# Engineering a nanobody against a bacterial WYL domain-containing protein

The target is a WYL domain-containing protein from bacteria.

Target sequence: MNYQILDTIKQAARSRQVLRIIYIEKDGTSEGWRYVEPYSFSKDEGEQGLFAWDRAKNGIRRFFIDRISQAEISSETYTPRYQIEIL

Starting nanobody, numbered sequentially along the chain: QVQLVESGGGLVQPGRSLRLSCAASGYKLVILYMAWYRQAPGKQRELVASIDVLGDTKYADSVKGRFTISRDNGKNTVYLQMNSLKPEDTAVYYCNVGLGSYWGQGTQVTVSS

Folding the sequences together gives this model.
Amino acid sequence: MNYQILDTIKQAARSRQVLRIIYIEKDGTSEGWRYVEPYSFSKDEGEQGLFAWDRAKNGIRRFFIDRISQAEISSETYTPRYQIEIL
Amino acid sequence: QVQLVESGGGLVQPGRSLRLSCAASGYKLVILYMAWYRQAPGKQRELVASIDVLGDTKYADSVKGRFTISRDNGKNTVYLQMNSLKPEDTAVYYCNVGLGSYWGQGTQVTVSS
């Protein structure tokens, strides 16, 4: 678990700031920087996930936190589409 | 403030069914995590079932195949269909939303011969 990335996600959600992430797929590939609106965490016993709206995909997605290689808060804010459950 | 209202509990004979519902008022936005917990006298509160916004569900082993969780996102309402009820299902059932932020007052389910 990368706690610095986890803290960045929490900060973004608390401030309603768009987060940009590098997500490494299971096959090792990446789509580059993805802009997401963070909302909640999954309660899986195995790999902890982030529920976030992917701006390019126009939909809510689950991102496994251990597969997020980079996370940065952008200057853009978002108007929530879902209840923000990250505290 | 969020308010959670559970309903559908009662006294039933073994083998019968009940359907619980929990409406979350005070939210204007869809809630991503919804769950049912239960607490029997002298026991700790335990997860019965959960459902997330993607429709992924999780069940306690003791209820798998008998209970079904579902949700209506437009109403921020979660349901628990309880079939083949057993005396060991006797408990107060609580709904829980938003990763444990809020709990309802509970609804009593009693399964007695």

All structures and outcomes here are computed by a structural model and have not been verified by measurement.

## Variant 1: L54F

L54F, in the nanobody's CDR2, reduces predicted binding. In the parent, the best design so far, L54 rests against F51 on a target strand. Phenylalanine is also hydrophobic, but its rigid ring may fit this space less well. The variant has no reliable modelled pose to check that against, and leucine stays.

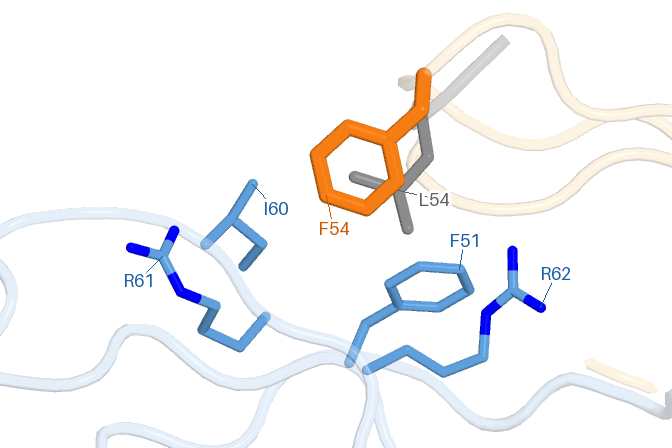
L54F near target F51, I60, R61 and R62, with the old side chain gray, the new one orange and target residues blue. Each close-up shows one of several predicted models, with close polar atoms joined by dashes; the text follows the consensus of the predictions, so the two can differ.

## Variant 2: L32R+Y33R

With L32R+Y33R in CDR1, predicted affinity decreases sharply. The parent's L32 nestles among target Y39, S40, F51, Y82 and E85, while Y33 lies against target K43. No dependable pose emerges for the variant. Putting charge into a largely aromatic patch, or beside a lysine, is plausibly costly, though the two effects cannot be separated. Neither edit is kept.

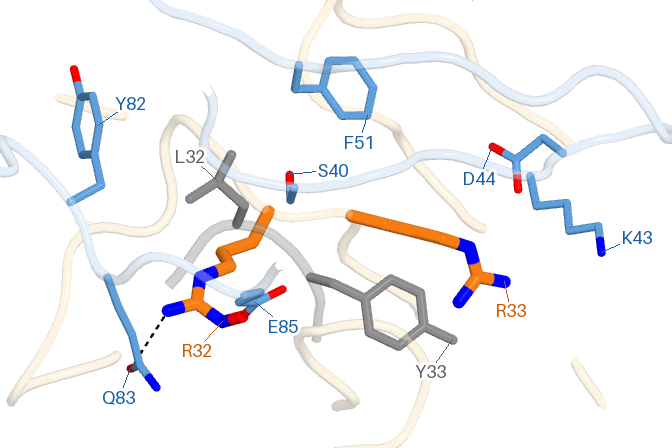
L32R+Y33R with target S40, K43, D44, F51, Y82, Q83 and E85.

## Variant 3: V30P+L32I

V30P+L32I, also in CDR1, is a far better predicted binder. Like valine, P30 touches target Y82 and forms a backbone hydrogen bond with target Q83. I32 keeps its backbone bond to target E85, gives up packing against that residue and reaches target I60.

Proline may hold the loop in a suitable shape, and the branched isoleucine may fit the hydrophobic patch more closely. Neither edit can be credited alone, and both pass into the new parent.

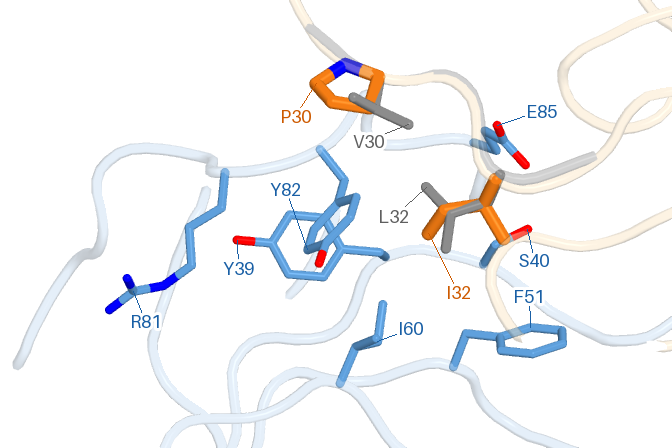
V30P+L32I among target Y39, S40, F51, I60, R81, Y82 and E85.

## Variant 4: G98H+G100Y

Computed binding goes down with G98H+G100Y in CDR3. The glycines only graze target E85 and K43, respectively. H98 now presses against E85 and Y100 reaches target L87, but the nanobody's L99 loses touch with target F41. Bulky rings may shift the loop at a cost that the new contacts do not repay. The parent is retained.

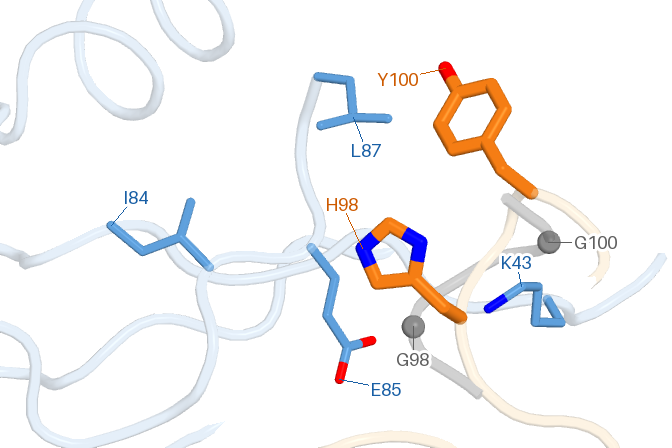
G98H+G100Y beside target K43, I84, E85 and L87.

## Variant 5: I31L+L99M

I31L+L99M scores far below the parent in predicted binding. In CDR1, I31 makes only glancing contact with target Q83 and E85; in CDR3, L99 lies against target F41, K43 and E85. Both edits are chemically mild, yet the model cannot place the variant with confidence. The contacts do not explain so large a drop, and both edits are discarded.

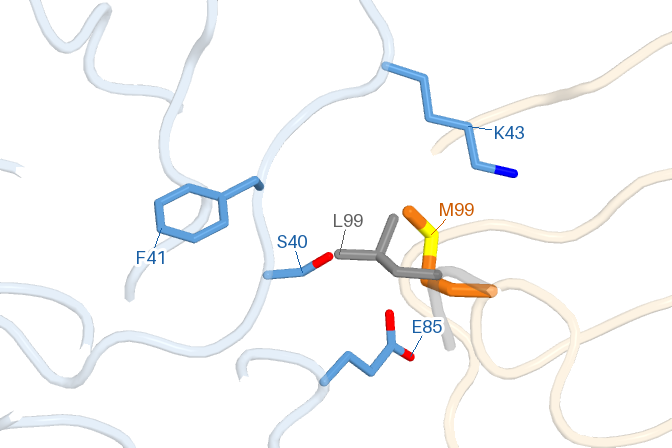
L99M with target S40, F41, K43 and E85.

## Variant 6: I32F

I32F gives a poorer predicted binder. The ring touches the same target residues as isoleucine and also packs against target E85, but the backbone hydrogen bond to E85 disappears. The rest of CDR1 rearranges: Y27 leaves target Q83 and L29 leaves target P80 and Y82, while K28 gains hydrogen bonds to the backbones of P80 and Q83. The larger side chain seems to fit only by displacing its neighbours, so I32 remains.

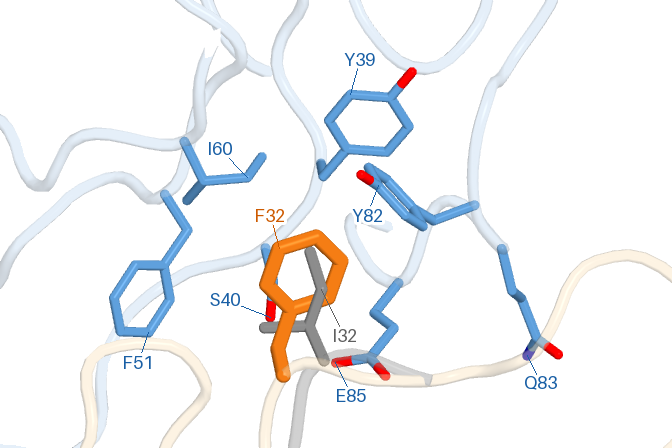
I32F among target Y39, S40, F51, I60, Y82, Q83 and E85.

## Variant 7: D52P

Predicted binding is greatly reduced by D52P in CDR2. The parent's D52 touches target F51 and forms a salt bridge with target R62, and proline preserves only the F51 contact. The nanobody's L54 moves from F51 to target I60, V53 loses I60, and Y33 loses target K43. Removing the charge and constraining the backbone probably both contribute. Aspartate stays.

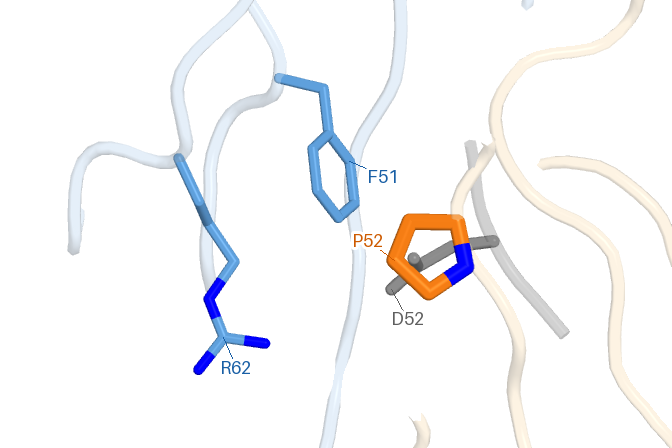
D52P beside target F51 and R62.

## Variant 8: Y33K+V53L

Y33K+V53L causes a large decrease in predicted affinity. Y33 lies against target K43 and bonds through its backbone to target E85, whereas K33 merely brushes target S42 and E85. In CDR2, L53 keeps valine's contact with target Y82 but loses target I60. The nanobody's L99 also parts from target F41 and K43. Either edit could be responsible for this apparent loosening, and neither is carried forward.

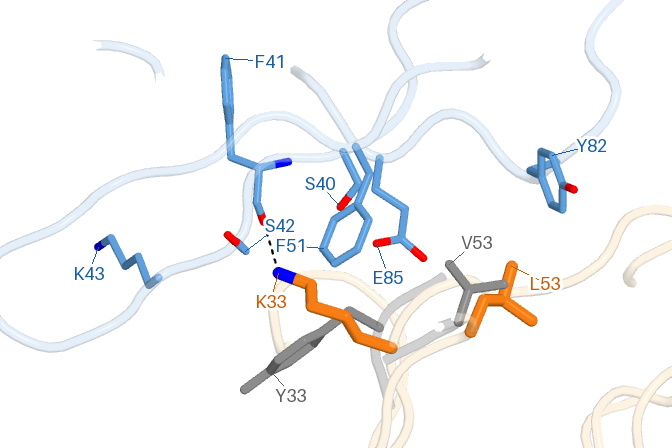
Y33K+V53L with target S40, F41, S42, K43, F51, Y82 and E85.

## Variant 9: G98A

Predicted binding is improved by G98A. The added methyl group turns a marginal contact with target E85 into packing. Elsewhere, the nanobody's V53 gains target F51 and L99 loses target F41. That loss also accompanied G98H+G100Y, so it is unlikely to explain the earlier decline on its own. Alanine may fill a small gap and steady CDR3 without crowding it. This variant becomes the parent.

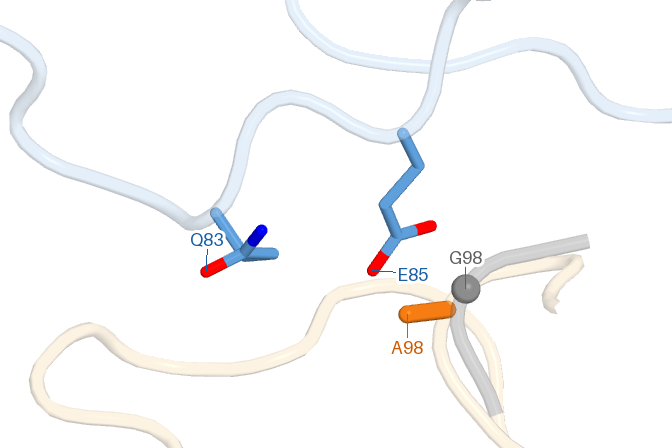
G98A next to target Q83 and E85.

## Variant 10: Y33H

Predicted affinity increases with Y33H. In this parent, the only steady contact of Y33 is its backbone hydrogen bond to target E85. Histidine keeps that bond, forms hydrogen bonds with target S40 and the backbone of target F41, and packs against target S42 and F51. The nanobody's I32 trades target I60 for E85, and L54 picks up I60.

The smaller ring, whose nitrogens can donate or accept hydrogen bonds, appears well matched to the polar groups along this strand. H33 joins the parent.

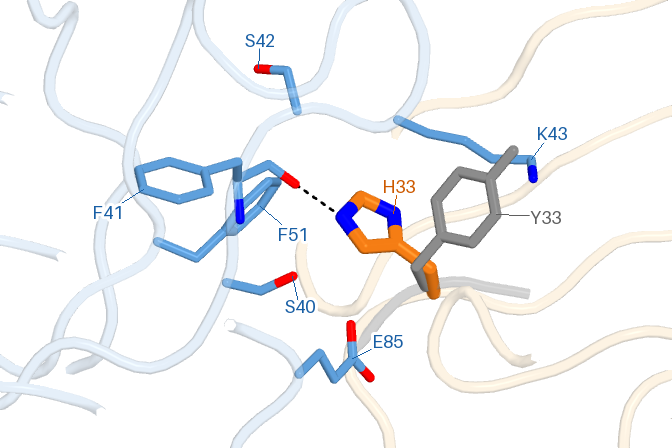
Y33H with target S40, F41, S42, K43, F51 and E85.

## Variant 11: D52P

On the parent that now carries A98 and H33, D52P makes computed binding go down steeply. Proline cannot replace the salt bridge from D52 to target R62, and this time no trustworthy pose is found. The similar result in two backgrounds suggests a need for the acid, for an unconstrained backbone, or for both. D52 is kept.

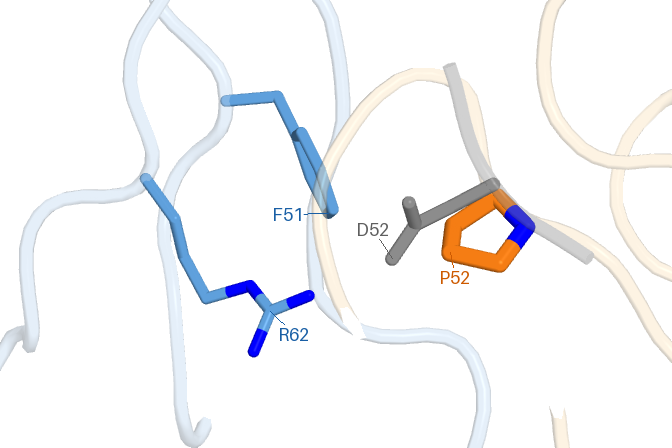
D52P near target F51 and R62, with the variant laid onto the parent's pose.

## Variant 12: P30R+N96W

P30R+N96W is a much poorer predicted binder. The parent's P30 sits against target Y82 and pairs its backbone with target Q83, while N96 in CDR3 has no consistent target contact. The variant's pose is uncertain. Arginine could unsettle CDR1, or tryptophan could crowd the base of CDR3, but the pair cannot distinguish these possibilities. Both edits are dropped.

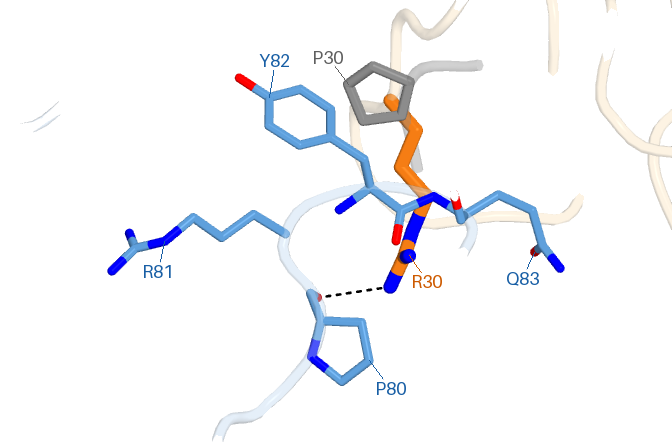
P30R beside target P80, R81, Y82 and Q83.

## Variant 13: H33K+D56N

Predicted binding falls far below the parent's with H33K+D56N. Of histidine's contacts, K33 retains only the hydrogen bond to the backbone of target F41. In CDR2, neutral N56 loses the salt bridge that D56 makes with target R62. The nanobody's I32 also loses packing on target E85, and V53 on target F51. Each edit removes polar interactions, so both may contribute. The parent stands.

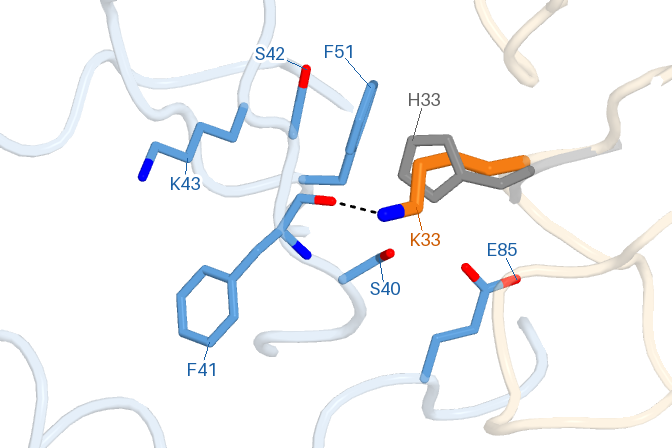
H33K with target S40, F41, S42, K43, F51 and E85.

## Variant 14: I32F

In the current parent, I32F produces a large decrease in predicted affinity. Here phenylalanine keeps all of isoleucine's contacts, including the backbone bond to target E85, and adds target I60, which the nanobody's V53 loses. This small exchange does not account for the size of the decline. Both I32F variants are consistent with a ring too bulky for the site, and isoleucine stays.

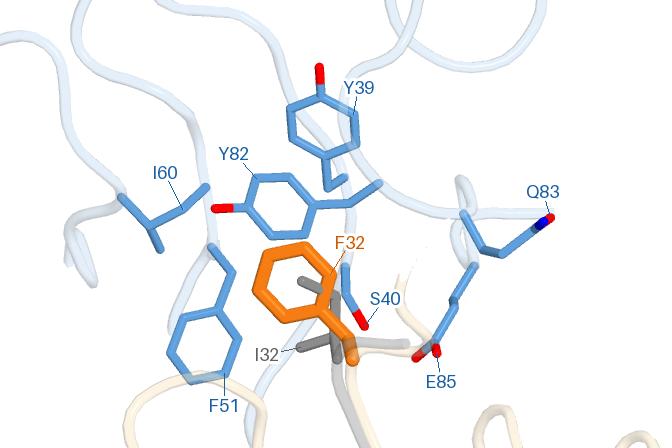
I32F among target Y39, S40, F51, I60, Y82, Q83 and E85.

## Variant 15: L99N

L99N leaves predicted binding essentially unchanged. Asparagine lies against target K43 just as leucine does. The nanobody's I32 gains target I60 and H33 gains a hydrogen bond to target E85, while L54 loses contact with target R62. Position 99 apparently need not be hydrophobic in this parent. With no clear gain, leucine is retained.

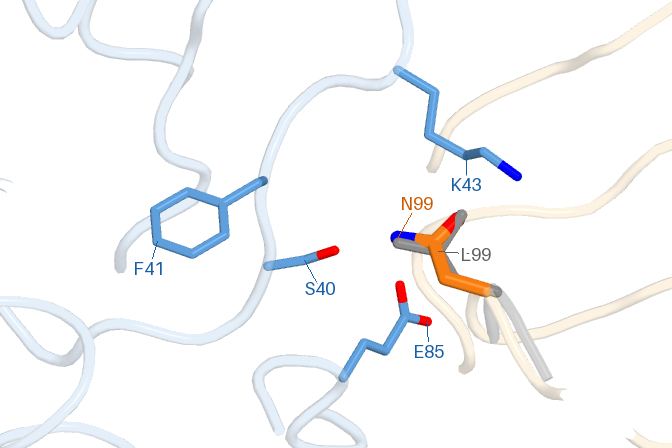
L99N with target S40, F41, K43 and E85.

## Variant 16: Y27F

Y27F in CDR1 scores about level with the parent in predicted binding. Either ring rests on target Q83, suggesting that the tyrosine hydroxyl contributes little. Again the nanobody's I32 gains target I60 and L54 loses target R62. The edit is not adopted.

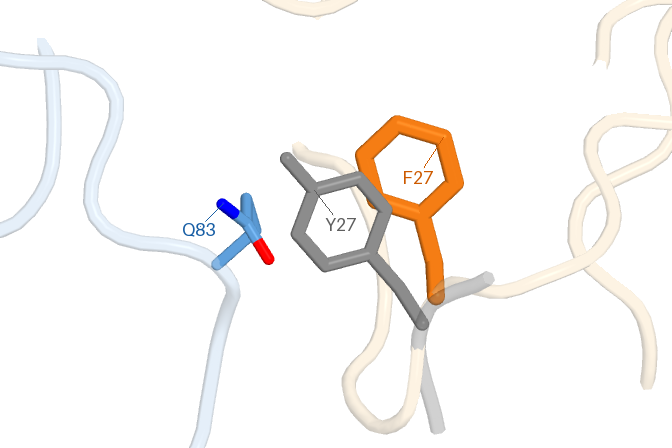
Y27F beside target Q83.

## The final design

The best design is variant 10, which carries V30P+L32I+Y33H+G98A. It is a far better predicted binder than the starting nanobody, and its interface is modelled with confidence.

Final sequence: QVQLVESGGGLVQPGRSLRLSCAASGYKLPIIHMAWYRQAPGKQRELVASIDVLGDTKYADSVKGRFTISRDNGKNTVYLQMNSLKPEDTAVYYCNVALGSYWGQGTQVTVSS

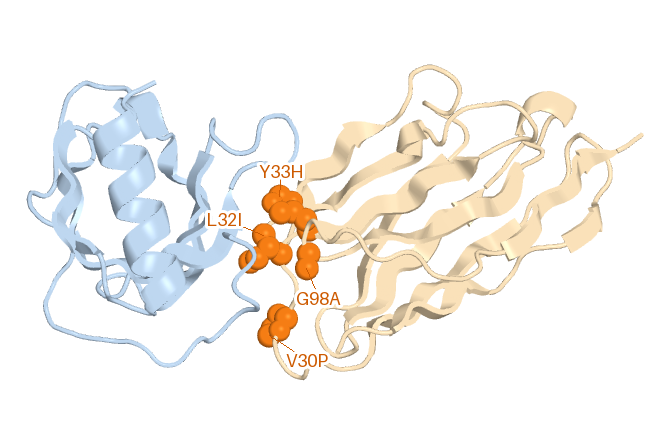
The whole final complex, with the target pale blue, the nanobody pale orange and side chains that differ from the start as orange spheres.

## What this target wants from a binder

The predictions favor compact hydrophobic side chains on the patch formed by target Y39, F51, I60 and Y82. Nanobody I32, V53 and L54 cover it, while Y27, L29 and P30 follow the target loop from P80 to Q83. Backbone hydrogen bonds from nanobody positions 30, 32 and 33 tie CDR1 to target Q83 and E85. Proline at 30 and isoleucine at 32 are favored as a pair.

Around this patch, the predictions favor histidine at nanobody position 33, bonding to target S40 and F41, and a small alanine at 98 against target E85. Nanobody D52 and D56 supply acids for target R62, and K58, which was never varied, forms a salt bridge with target D44. Position 27 tolerates phenylalanine, and position 99 tolerates asparagine.

The model disfavors phenylalanine at nanobody positions 32 and 54 and proline at 52. Lysine or arginine at 30, 32 or 33, bulky rings in CDR3, loss of the acid at 56, and the edits I31L, V53L and L99M also call for caution, although each appears only in a paired variant.